# Mutating a nanobody against coenzyme PQQ synthesis protein D

The target was coenzyme PQQ synthesis protein D from Hydrogenobacter thermophilus.

Target sequence: MIEYEKIPILKKGVVLRETANRKLLLIPEGYIELDDVSWDILRRCDGTKKLGEIIEELKSVYTGDPKIIEEDTLQLLMELKKECLLDFFSS

Starting nanobody, numbered sequentially along the chain: DVQLQASGGGSVQAGGSLRLSCVASQNVRRFLEMGWYRQVPGSQRERVALIVFGNTNYAGSVEGRFTISRDNAKNSIYLQMNNLKPEDSAVYYCRASLLGTYWGQGTQVTVSS

Predicted starting complex, target first:
């Protein structure tokens, strides 16, 4: 997997916020309301973990087909990268 | 853009069954989270059933009676509702999310005693 050794992190100005029953991704243009699983994935993208480590944590927390967990996680992160909200770094 | 079209609502007597359908304009495989919510006037929309990472989750009030499923070939998700009760009466909404949330327009379910 090309990105497994890289460290995903939200870009500057992109911040997770949780209030009462709402989970938000704050962006320069406003916000995106997140479902619980997207929030859980993104809170792990704090610059301290490789993508491979994040996926293994998700496999340990969620029941389901490990391949689906991996594919869905990658799909979310690649969509954020496409929107310039997240990047991947080496080391 | 993503469009969700919900259908299958109607009136039924208590103990009856209904099957709700939600057809997506995009491949349902692409969504991280899909599910059904319901709302009674004057109340918040509540979660009924959810598919995440291929696993199903249900509200306690419907567990054992409702079944959510996905058919990728038909770009659809379904809610099979069995042993319906008057308290299940509500407008039912399908929901899907991947970097944002999309809602269907809702379908009315009315269960009479």

None of these binders was made or tested; all structures and binding effects are computed predictions.

## CDR1 and CDR2 at the rim

Following R30T in CDR1 and N55A in CDR2, the target was predicted to be bound better than by the starting nanobody. The mutations gave up hydrogen bonds to target Q75 and the target T63 backbone, respectively. Meanwhile, binder F53 gained a backbone-to-backbone hydrogen bond with target D65 and packing against target I68. Smaller side chains may have let the loops settle, though neither mutation can be credited alone. This design became the baseline.

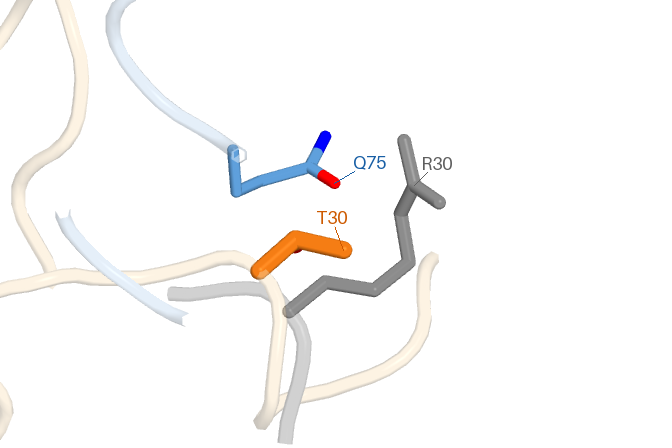
R30T near target Q75, with the old side chain gray, the new one orange and the target blue. The close-ups each come from a single predicted structure, whose polar contacts are dashed; a bond that most other predictions lack is treated as absent in the text.

## The CDR3 leucines

For L98I, the computed verdict was destabilizing for binding, and leucine stayed. It had rested against target L76, whereas isoleucine only grazed target Q75, and binder R29 lost its salt bridges to target E71 and D72. Branching closer to the backbone may have fitted this helix less well.

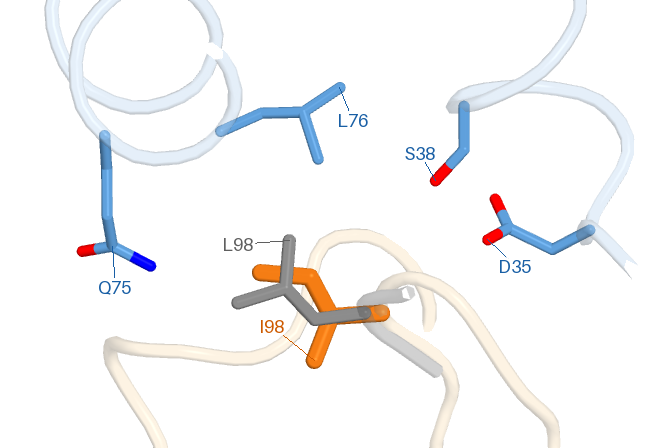
L98I with target D35, S38, Q75 and L76.

The L99M design was predicted to bind worse and was dropped. Methionine kept the contacts with target E79 and L80 but lost target L76, and both salt bridges from binder R29 disappeared again. A flexible, unbranched chain was apparently an imperfect substitute for leucine's shape.

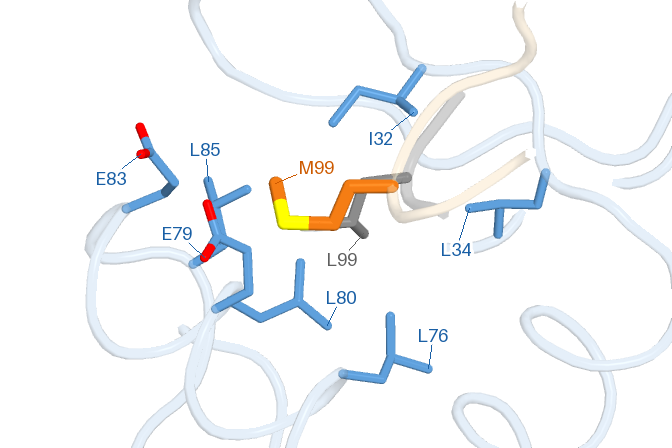
L99M among target residues including L76, E79 and L80.

## CDR1 and CDR2 around target V37

Next came F53M in CDR2, which diminished predicted binding and was not kept. Methionine still reached target V37, Y62, I69 and D72, but lost target I68 and the backbone bond to target D65. Binder R29 also lost its salt bridge to target D72. The rigid ring probably filled this largely hydrophobic patch more completely.

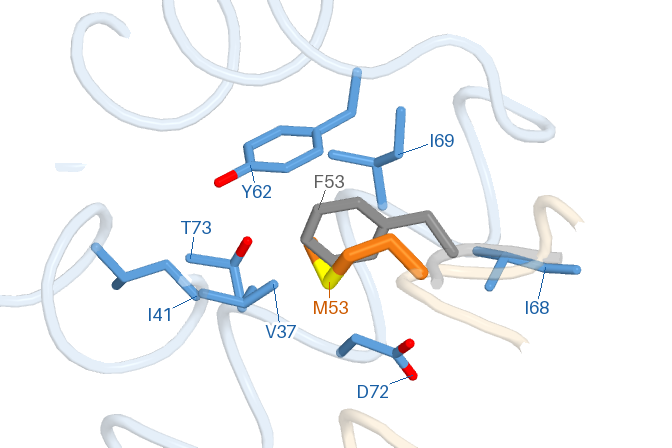
F53M with target V37, Y62, I68, I69 and D72.

Against the baseline, L32D in CDR1 was predicted to leave a far poorer binder, so leucine remained. It had nestled among target V37, S38, I41, D72 and L76; with aspartate, no reliable binding arrangement emerged. Burying a negative charge among hydrophobic side chains and beside target D72 would plausibly be costly.

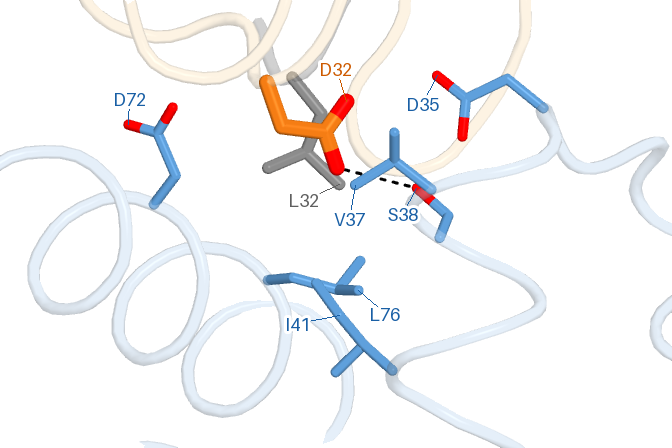
L32D with target V37, S38, I41, D72 and L76.

Following E33V in CDR1, the target was expected to be bound less well, and the baseline stood. Valine removed the like-charge pairing with target D35 and contacted target V37 instead, while binder L99 slipped off target L76. Relieving the repulsion was apparently not enough in this design.

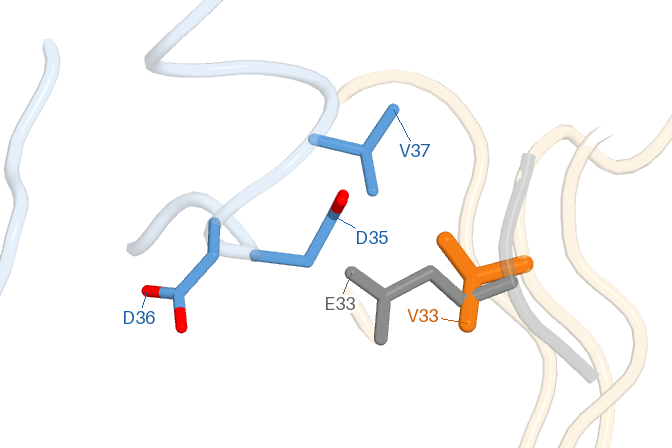
E33V beside target D35, D36 and V37.

For F53L, the prediction was strongly destabilizing for binding, and the mutation was discarded. The nanobody could no longer be placed on the target with confidence. Leucine may have been too short to span the patch from target V37 to I68, which the longer methionine had partly covered.

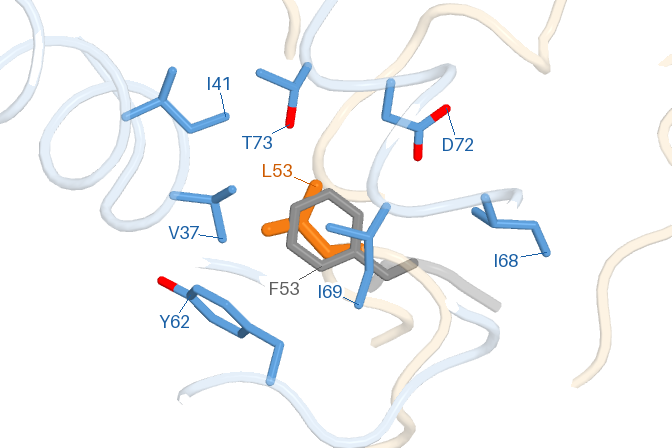
F53L with target V37, Y62, I68, I69 and D72.

## CDR3 near target I32

The G100R design was predicted to bind better and became the baseline. Glycine had only brushed target I32 and E33, whereas arginine lay against target I32 and formed a salt bridge with target E83. Binder L98 gained target E79, and binder L99 gained target I32. The added contacts seemingly outweighed the packing lost by binder F53, S97 and L99 against target I68, D35 and L76, respectively.

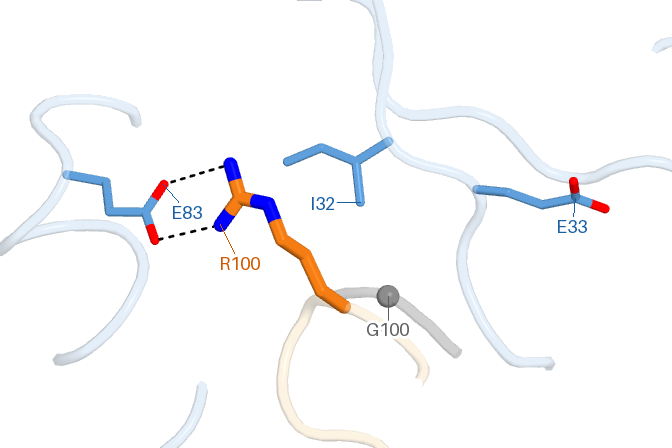
G100R with target I32, E33 and E83.

R95N and L99G were then examined together; they sharply diminished predicted binding and were dropped. No dependable complex emerged. Binder R95 had hardly reached target D35, while binder L99 had covered target I32, E79 and L80. That makes the missing leucine the likelier cause, though the pair was never separated.

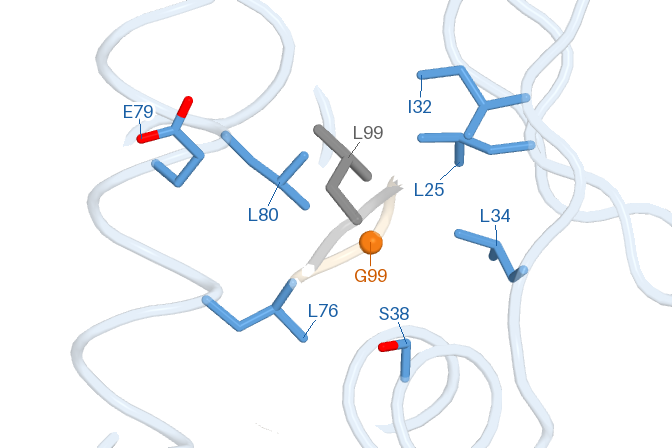
L99G among target residues including I32, E79 and L80.

## CDR1 and its neighboring loops

Against the baseline, E33T was predicted to give a better binder, and it was carried forward. Threonine removed the negative charge near target D35 and leaned on target V37. Binder F53 recovered target I68, and binder L98 gained a backbone hydrogen bond to target S38. Valine had made the same local exchange and fared worse, so charge removal cannot be the whole explanation. Threonine's polarity may have mattered, or the presence of G100R.

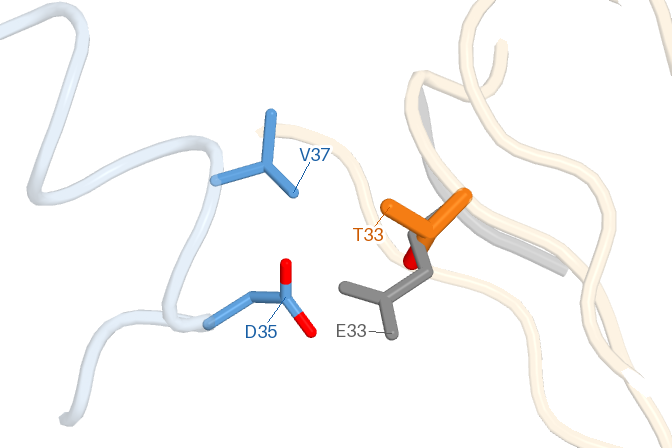
E33T beside target D35 and V37.

Following R29F in CDR1 and L99F in CDR3, modelled binding was weaker, and neither was kept. Binder R29 by now only skimmed target D72, and phenylalanine found no lasting contact there. Binder F99 retained leucine's partners and added target L76 and E83. The contacts do not readily explain the decline.

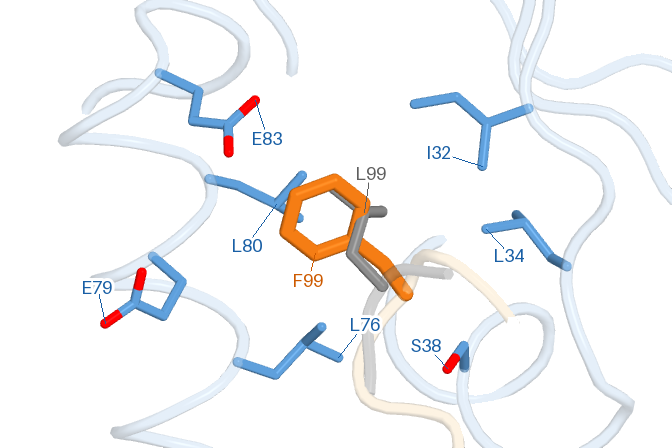
L99F with target I32, L76, E79, L80 and E83.

For L32Q with F53P, the computed verdict was strongly destabilizing for binding, and the baseline stayed. Both original residues had pressed against target V37 and D72, and the new design had no trustworthy placement. Glutamine brought polarity to a hydrophobic site, while proline removed the aromatic ring and constrained the backbone. Either could have been responsible.

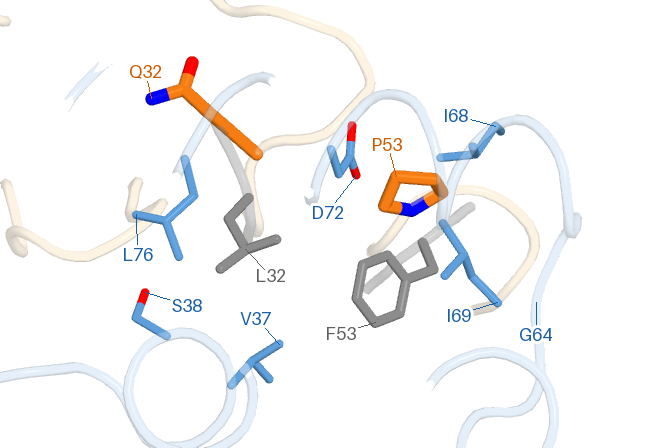
F53P and L32Q laid onto the earlier design's pose, with target V37, S38, I68, I69 and D72.

## CDR3 and CDR1 along the target helices and strand

The design combining S97T and R100G was predicted to bind far worse and was set aside. Threonine kept serine's contact with target D35 and added a hydrogen bond to it. Glycine, however, surrendered the packing on target I32 and the salt bridge to target E83, and binder L98 lost its bond to target S38. Undoing G100R probably contributed, although the effect of S97T alone remained unknown.

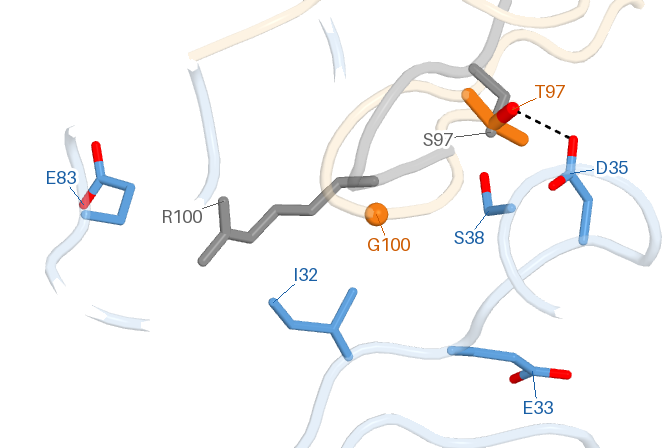
R100G and S97T with target I32, E33, D35, S38 and E83.

L98I was examined on this newer baseline, where it again diminished predicted binding and was dropped. Isoleucine preserved the backbone bond to target S38 and the contact with target E79, but lost target Q75 and L76. Losing target L76 in both backgrounds suggested that leucine's reach mattered.

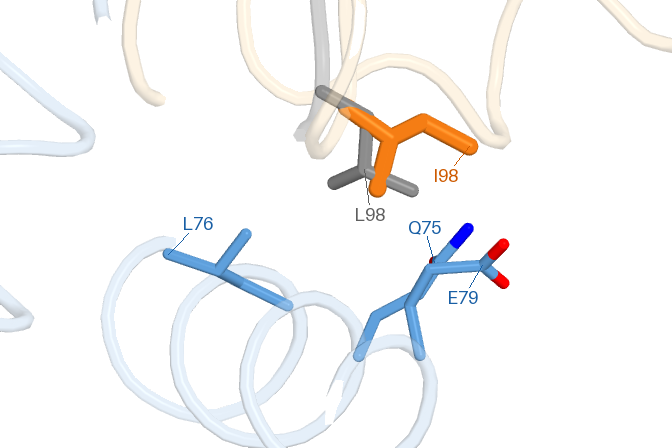
L98I facing target Q75, L76 and E79.

Against the baseline, T30H in CDR1 was predicted to leave binding about unchanged, so threonine stayed. Histidine turned a glancing contact with target Q75 into hydrogen bonding, including through the backbone. At the rim, such bonds may do little more than replace bonds to water.

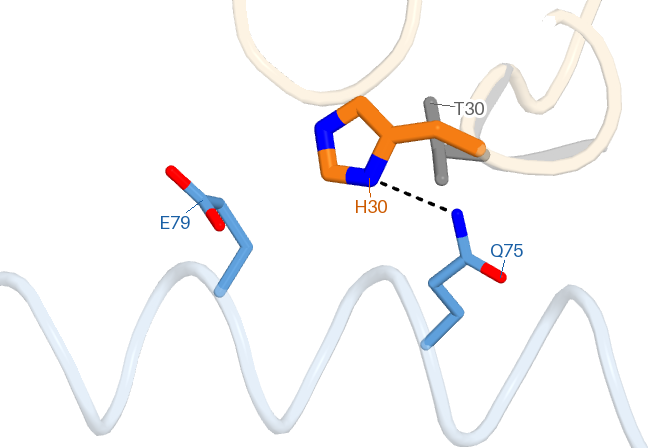
T30H near target Q75 and E79.

Following L98P in CDR3, the target was expected to be bound far less well, and leucine was retained. No convincing complex was found. Proline lacks both the reach to cover target Q75, L76 and E79 and a backbone NH, and it may have disrupted the loop's hydrogen bond to target S38.

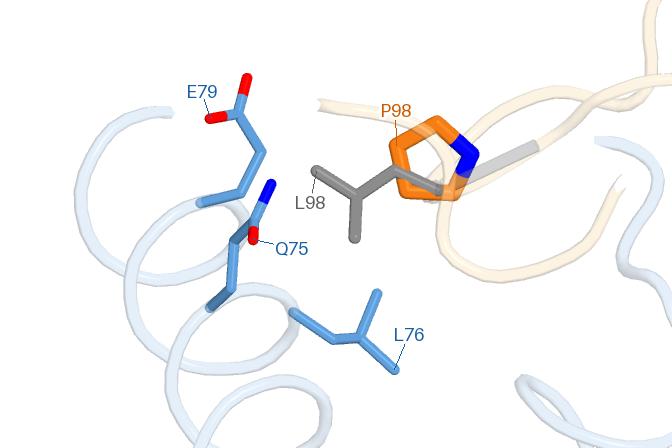
L98P facing target Q75, L76 and E79.

The R100Y design was predicted to bind about as well as the baseline, which kept arginine. Tyrosine maintained the packing against target I32 without the salt bridge to target E83. Covering that hydrophobic strand residue may therefore have mattered more than carrying a positive charge.

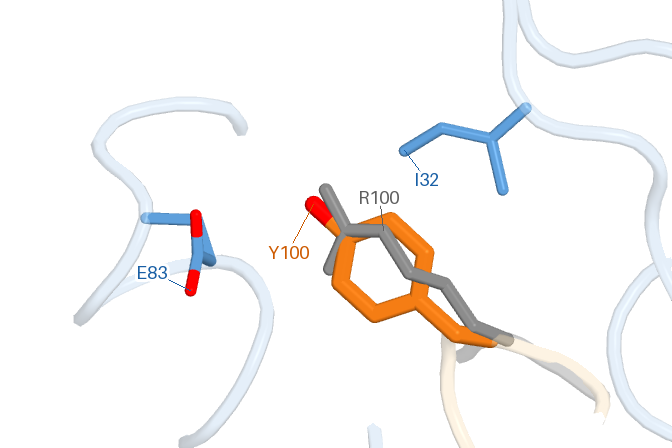
R100Y with target I32 and E83.

## Beside binder F53 and L32

V52G in CDR2 came next; it greatly diminished predicted binding and was rejected. Valine had sat against target V37, while glycine made no consistent contact. Binder L32 lost target I41, and binder T33 lost target V37. Binder F53 picked up target I41 and traded its backbone bond with target D65 for one to D72. Valine thus seemed to hold the surrounding residues in position, which flexible glycine could not do.

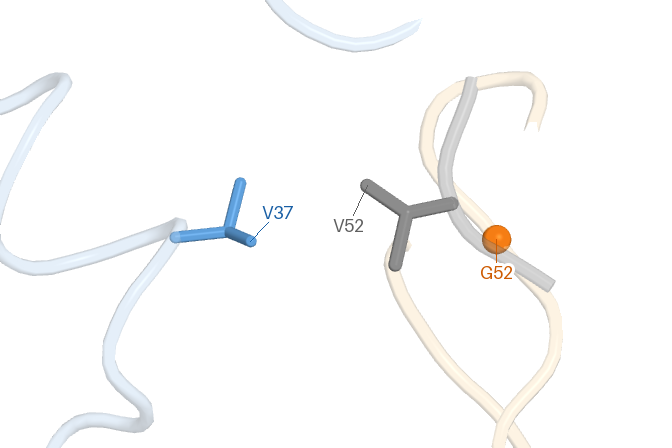
V52G beside target V37.

Against the baseline, F31A in CDR1 was predicted to make a poorer binder and was not adopted. Both side chains scarcely met target D72, but binder L98 lost target E79 while binder L99 gained target L76. Direct contacts did not explain the result; the ring may have supported the loops from within the nanobody.

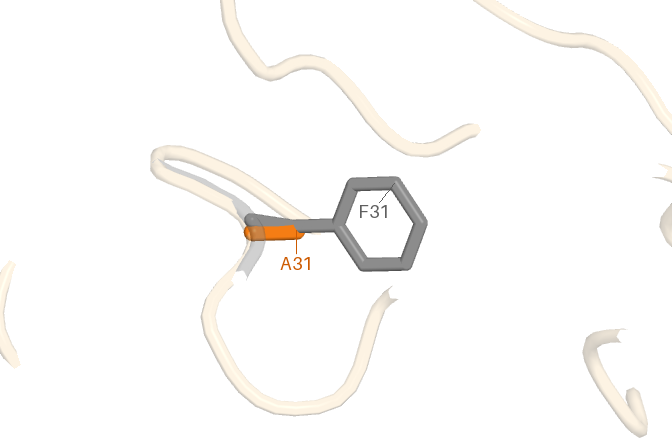
F31A, with no target residue close enough to be drawn.

## The interface as a whole

The best design carried R30T, E33T, N55A and G100R. It was predicted to bind far better than the starting nanobody, with a confidently modelled interface.

Final sequence: DVQLQASGGGSVQAGGSLRLSCVASQNVRTFLTMGWYRQVPGSQRERVALIVFGATNYAGSVEGRFTISRDNAKNSIYLQMNNLKPEDSAVYYCRASLLRTYWGQGTQVTVSS

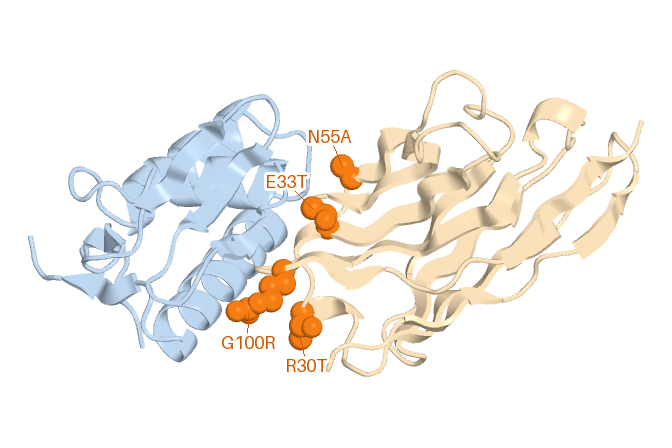
The final complex, with the target pale blue, the binder pale orange and the side chains that differ from the start as orange spheres.

The predictions favored a closely fitted hydrophobic center: binder L32 against target V37 and I41, binder V52 against target V37, and an aromatic F53 reaching target Y62, I68 and I69, its backbone bonded to target D65. In CDR3 they favored leucines at binder positions 98 and 99, along the target helix from Q75 to L80.

Around that center, they favored threonine over glutamate at binder position 33, near target D35, and a large side chain such as arginine or tyrosine at binder position 100 to cover target I32. Binder T30 and A55 helped as a pair, and position 30 also tolerated histidine.

The predictions argued against a negative charge at binder position 32, glycine at 52 and proline at 98. Even conservative hydrophobic swaps at binder positions 53, 98 and 99 lost ground, suggesting that this target rewards side-chain shape as well as hydrophobicity.